# A nanobody against a Ryr domain protein from Maricaulaceae

The surface covered by the nanobody was built from helices and adjoining loops, with tryptophans and aliphatic side chains lying among charged groups. It belonged to a ryanodine receptor Ryr domain-containing protein from Maricaulaceae, and the sequence used may be a single domain of it.

Target: MRGQKIWRRSKLTEPGIDQNRLLLIAHVCHEAMRAYRAALGEDELPPWDEAEPWQVESTLAAVRFRMAHPDAPPGVQHEQWMEEKRASGWRHGAVRDNARKMHPMMMPFNDLPDTEKRKDVLIQKVVDAFLEDV

Starting nanobody: DVQLVESGGGLVQAGGSLGLSCAASGTDFELRSWGWYRQAPGKQREMVATSFPRGMTLYADSAKGRFTISRDNAKNTVYLQMNSLKPEDTAVYYCNYFEIISPDEAESYWGQGTQVTVSS

All structures and outcomes below were computed, and none was checked by experiment. Each trial mutated the running best and was compared with it. Mutated residues always belong to the nanobody, whose binding loops are CDR1, CDR2 and CDR3.

## Trial 1: Pro53→Leu

In CDR2, Pro53 only grazed target Glu57. The leucine variant ranked better and became the running best. Leu53 rested against Glu57 and formed a backbone hydrogen bond with it, while the pose shifted and binder Met56 reached target Leu22. Replacing proline frees a backbone amide and loosens the loop, either of which may have helped.

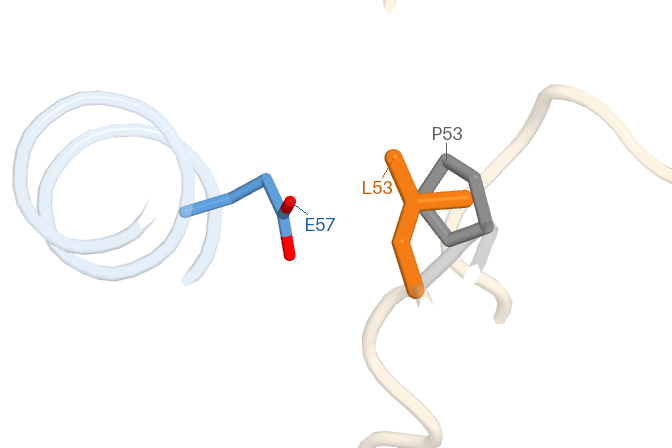
Pro53→Leu beside target Glu57, with the old side chain gray, the new one orange and target residues blue. Each close-up shows one of several predicted models, with close polar atoms joined by dashes; a bond that most other predictions lack is treated as absent in the text.

## Trial 2: Ser33→Gly + Phe52→Trp + Ser102→Tyr

Ser33 in CDR1 hydrogen-bonded to target Glu57, Phe52 in CDR2 covered target Pro53, Val56 and Glu57, and Ser102 in CDR3 met target Trp81 and His103. The predicted effect was strongly negative. No reliable pose emerged, so a lost hydrogen bond and excess aromatic bulk remained only possible causes.

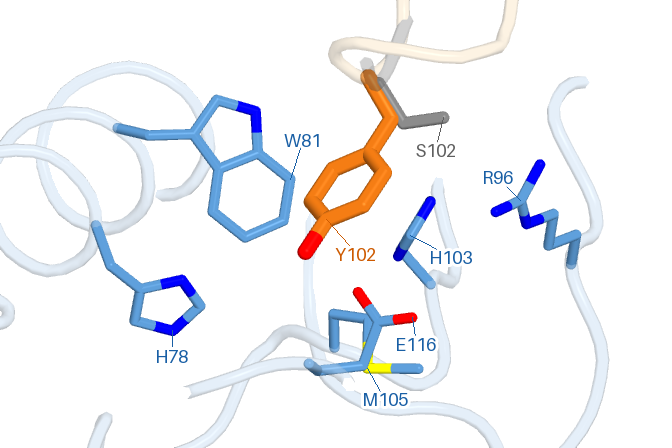
Ser102→Tyr among target residues including Trp81 and His103.

## Trial 3: Ile100→Leu + Glu105→Asp

Within CDR3, Ile100 touched target Glu57 and Ser58, with a backbone hydrogen bond to Lys85. Glu105 formed a salt bridge with target Arg96 and a hydrogen bond with Asn98. The pair outperformed the running best in silico and was carried forward. Leu100 lay against target Trp54 and Ser58, while Asp105 preserved the glutamate's contacts. Leucine's branching may have suited the indole better, although neither mutation was tested alone.

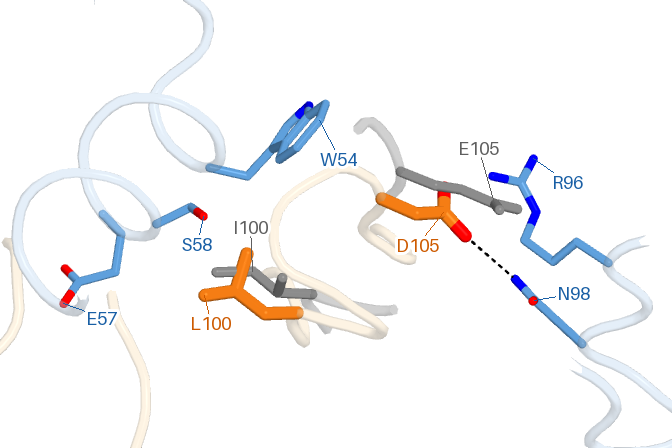
Ile100→Leu + Glu105→Asp with target Trp54, Glu57, Ser58, Arg96 and Asn98.

## Trial 4: Ala106→Leu

Ala106 in CDR3 sat against target Trp54. With leucine there, the design ranked far worse. The complex could not be modelled with confidence, and the likeliest reading was that a branched chain overfilled space suited to a methyl group.

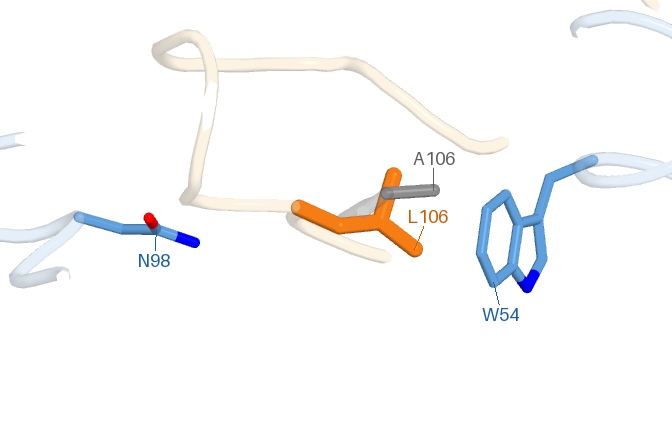
Ala106→Leu laid onto the earlier design's pose, near target Trp54 and Asn98.

## Trial 5: Ser102→Ala + Ala106→Leu

Ser102 adjoined target Trp81 and His103, and Ala106 adjoined target Trp54. The combination was predicted to be highly deleterious, and again yielded no dependable structure. Leu106 alone had produced a large loss, so the effect of removing the serine hydroxyl could not be read.

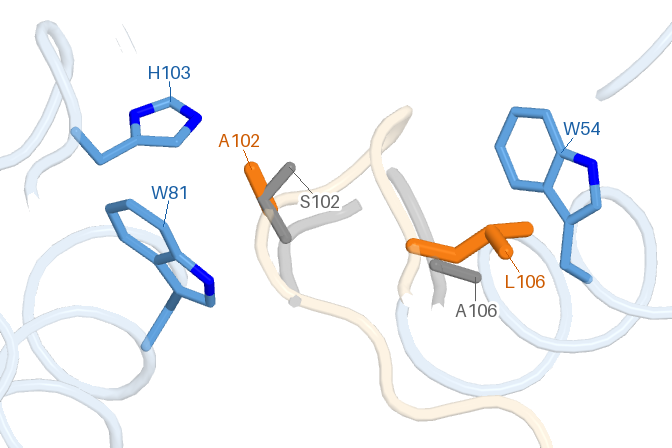
Ser102→Ala + Ala106→Leu with target Trp54, Trp81 and His103.

## Trial 6: Ala106→Pro

Proline replaced the alanine facing target Trp54. This variant underperformed in silico. Pro106 still touched the tryptophan, but the pose moved, suggesting that its ring constrained CDR3 awkwardly in this background.

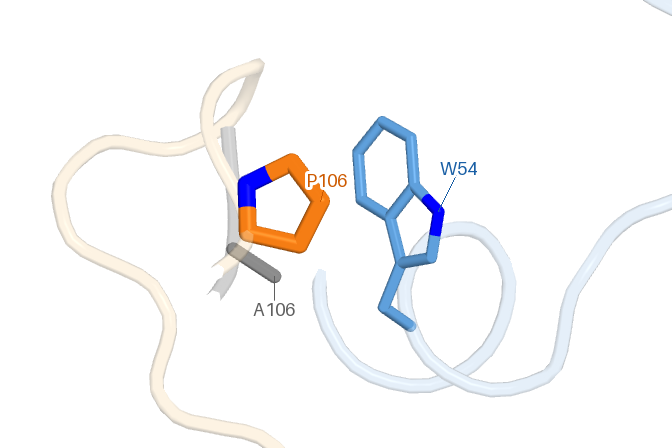
Ala106→Pro beside target Trp54.

## Trial 7: Met56→Ile + Ala106→Pro + Ser108→His

Met56 in CDR2 lay among target Gln19, Leu22, Leu23 and Leu60. Ala106 met target Trp54, while Ser108 in CDR3 had no steady partner. Together the mutations were predicted to destabilize the complex greatly. Ile56 and Pro106 retained the old contacts and His108 brushed target Trp54, but binder Ser102 lost target His103. Proline probably contributed, though the contacts did not explain so large a loss.

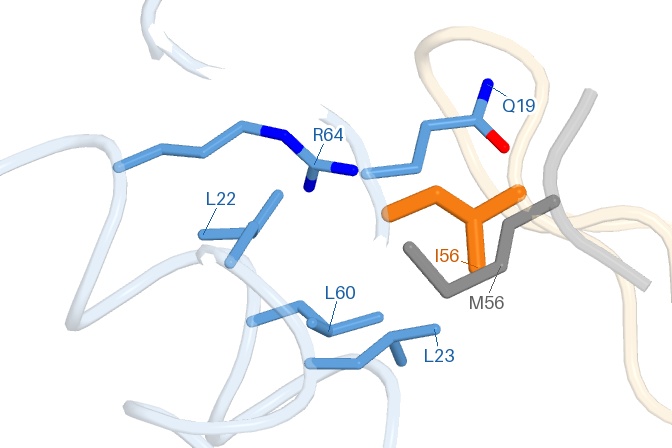
Met56→Ile with target Gln19, Leu22, Leu23, Leu60 and Arg64.

## Trial 8: Arg54→Gly + Met56→Ile

Arg54 in CDR2 formed a salt bridge with target Glu14 but also lay against the like-charged target Arg64. Met56 occupied the target's leucine patch. The pair was predicted to be neutral and was not retained. Gly54 made only glancing contact, Ile56 held the patch, and new backbone hydrogen bonds joined binder Leu53 to target Arg64 and binder Gly55 to target Gln19. Relief from repulsion may have offset the lost salt bridge.

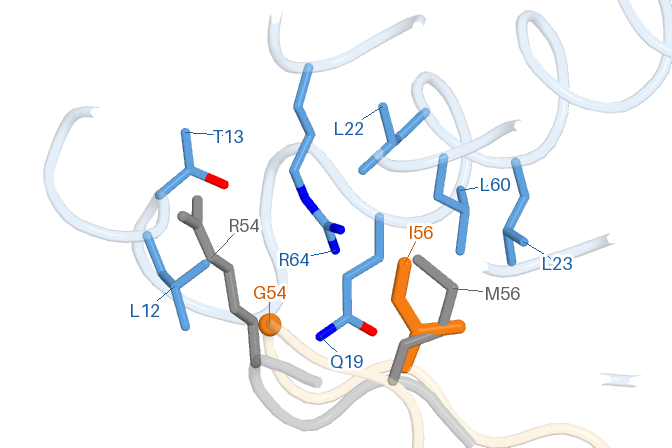
Arg54→Gly + Met56→Ile near target Gln19, Leu22, Leu23, Leu60 and Arg64.

## Trial 9: Phe98→Val + Ser102→Trp

Phe98 in CDR3 spanned target Pro53, Trp54 and Glu57, while Ser102 bordered target Trp81 and His103. The variant ranked far worse, and its placement on the target was uncertain. Valine may have left a gap, or tryptophan may have crowded the serine's site.

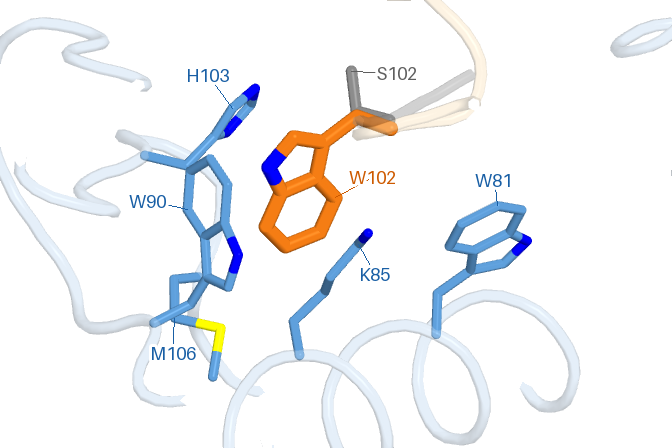
Ser102→Trp with target Trp81, Lys85, Trp90, His103 and Met106.

## Trial 10: Met56→Ile

Met56, in contact with target Gln19, Leu22, Leu23 and Leu60, was now mutated alone. The ranking was essentially unchanged, and methionine stayed. Ile56 lost target Leu22, but binder Phe52 reached target Leu60 and the backbone bonds of trial 8 reappeared. The patch apparently accepted either hydrophobic side chain.

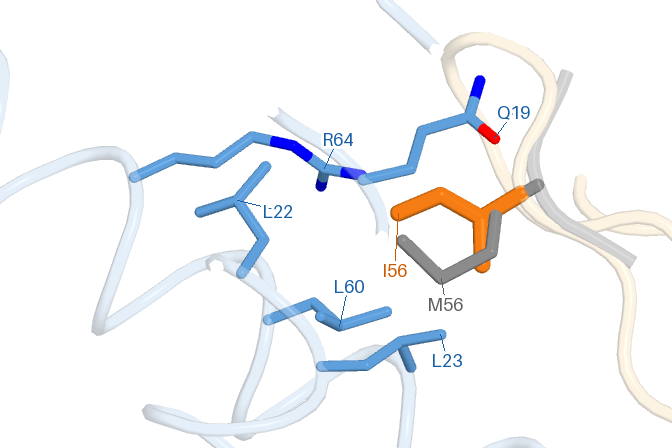
Met56→Ile amid target Gln19, Leu22, Leu23, Leu60 and Arg64.

## Trial 11: Phe52→Thr

Phe52 lay across target Pro53, Val56 and Glu57. The predicted effect of threonine was negative. Thr52 retained only Glu57, and binder Leu53 no longer packed against that glutamate, although new contacts formed elsewhere. A short, polar side chain probably covered this helical face poorly.

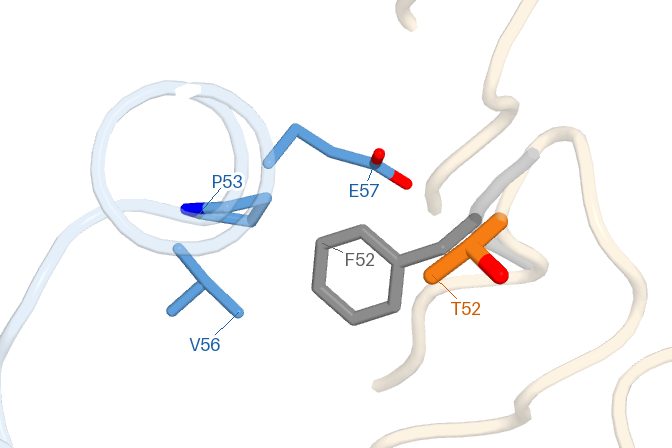
Phe52→Thr facing target Pro53, Val56 and Glu57.

## Trial 12: Ile101→Leu + Asp104→Lys

In CDR3, Ile101 touched target Trp90 and made backbone hydrogen bonds to Trp81 and Lys85. Asp104 formed a salt bridge with target Arg37, close to the like-charged Glu116. The double mutant underperformed badly in silico. Lys104 paired with target Glu116 instead and lay against Lys119, while Leu101 kept target Trp81 and Trp90, gained Arg96 and lost Lys85. Giving up Arg37 may have been costly, but the two mutations were not separated.

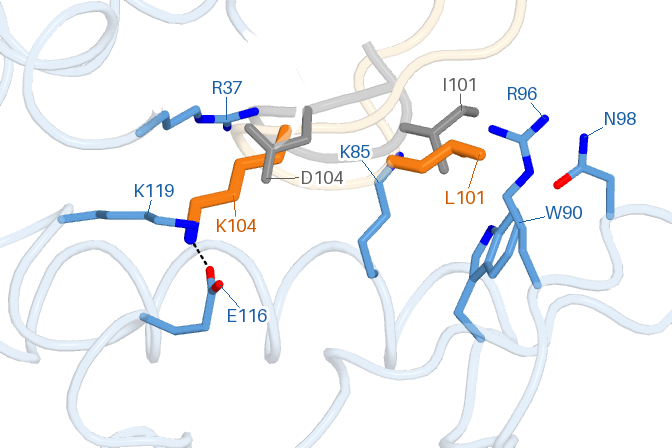
Ile101→Leu + Asp104→Lys near target Arg37, Lys85, Trp90, Arg96, Glu116 and Lys119.

## Trial 13: Ile101→Val

Ile101, which rested on target Trp90, was shortened by one carbon. The mutation was predicted to be deleterious. Val101 kept that contact and the backbone bonds to target Trp81 and Lys85, and also touched Asn98, but binder Leu53 lost its hydrogen bond to target Glu57. Thinner coverage of the tryptophan was a plausible cause, though the contacts did not establish it.

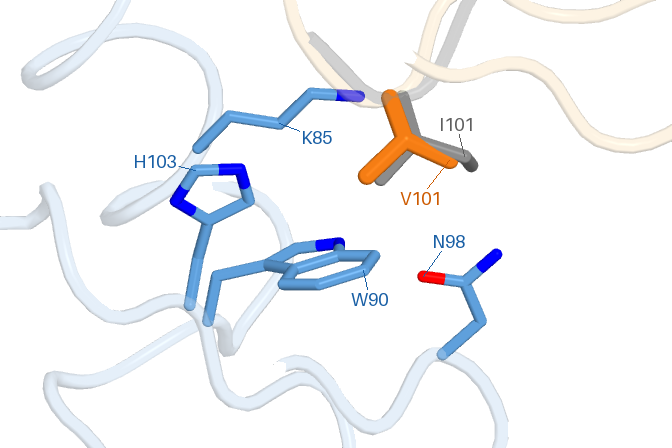
Ile101→Val with target Lys85, Trp90, Asn98 and His103.

## Trial 14: Leu31→Asp + Phe52→Leu + Ser108→His

Neither Leu31 in CDR1 nor Ser108 had a lasting partner, whereas Phe52 covered target Pro53, Val56 and Glu57. The set was predicted to be beneficial and became the running best. Leu52 retained target Pro53 and Val56, and binder Leu58 joined it there. Asp31 made no steady contact, and His108 skimmed target Trp54. A slimmer hydrophobic residue may have let CDR2 settle more closely, but no single mutation could be credited.

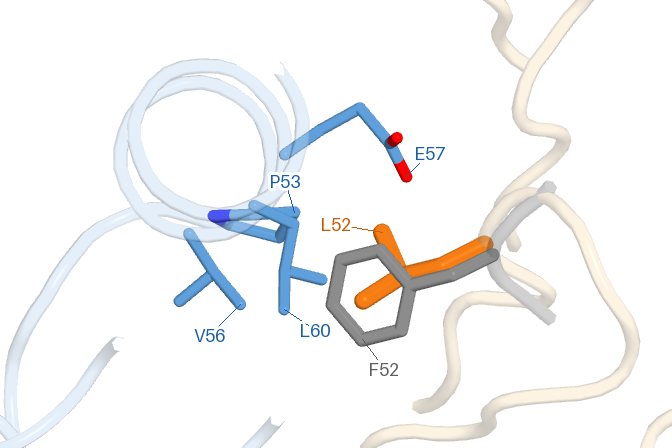
Phe52→Leu with target Pro53, Val56, Glu57 and Leu60.

## Trial 15: Arg54→Gly + Ala106→Pro

Arg54 now made a backbone hydrogen bond to target Gln19 and still abutted Arg64, while Ala106 faced target Trp54. The variant ranked about level and was not adopted. Both new residues held on to Gln19 and Trp54 respectively. Binder Leu53 gained a backbone bond to target Arg64, but binder Leu52 lost its packing and binder Met56 lost target Leu22. Removing the charge repulsion may have balanced a cost from proline.

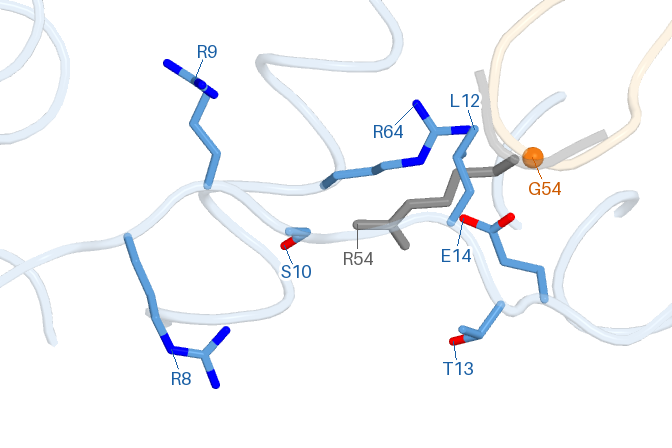
Arg54→Gly near target Arg8, Arg9, Thr13, Glu14 and Arg64.

## Trial 16: Leu100→Met + Asp104→Trp

Leu100 lay against target Trp54 and Ser58, and Asp104 paired with target Arg37. These mutations were predicted to destabilize the complex. Met100 exchanged target Trp54 for Glu57, and Trp104 touched target Met33 at the expense of the salt bridge. Either loss could have accounted for the result.

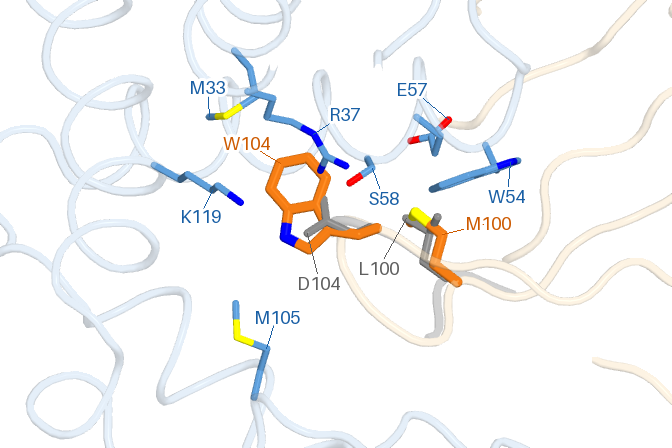
Leu100→Met + Asp104→Trp near target Met33, Arg37, Trp54, Glu57 and Ser58.

## The final design

The best design came from trial 14 and carried Leu31→Asp + Phe52→Leu + Pro53→Leu + Ile100→Leu + Glu105→Asp + Ser108→His. It ranked far better than the start, and its interface was predicted with confidence.

Final nanobody: DVQLVESGGGLVQAGGSLGLSCAASGTDFEDRSWGWYRQAPGKQREMVATSLLRGMTLYADSAKGRFTISRDNAKNTVYLQMNSLKPEDTAVYYCNYFELISPDDAEHYWGQGTQVTVSS

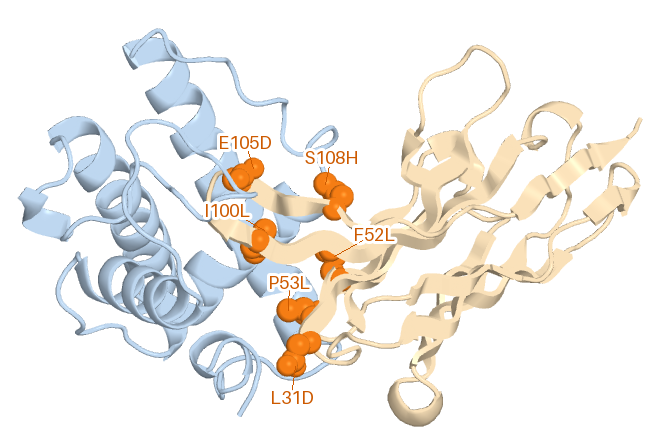
The final complex, with the target pale blue, the nanobody pale orange and side chains that differ from the start as orange spheres.

## What this target wants from a binder

The predictions favored hydrophobic coverage of the target helix from Pro53 to Leu60, supplied by binder Leu52, Leu53, Leu58, Phe98 and Leu100, with binder Ser33 and the Leu53 backbone hydrogen-bonding to target Glu57. Only Leu53 showed a benefit in isolation. Binder position 56 accepted methionine or isoleucine against the target's leucine patch.

Along CDR3, they favored isoleucine at 101 against target Trp90 and alanine at 106 against target Trp54. The best design also kept a small serine at 102 and acidic residues at 104 and 105, facing target Arg37 and Arg96.

The predictions argued against threonine at binder position 52, valine at 101, leucine at 106 and, less consistently, proline at 106. Aromatics at 102, valine at 98 and loss of the acid at 104 also accompanied poorer rankings, but were only ever tested alongside other mutations.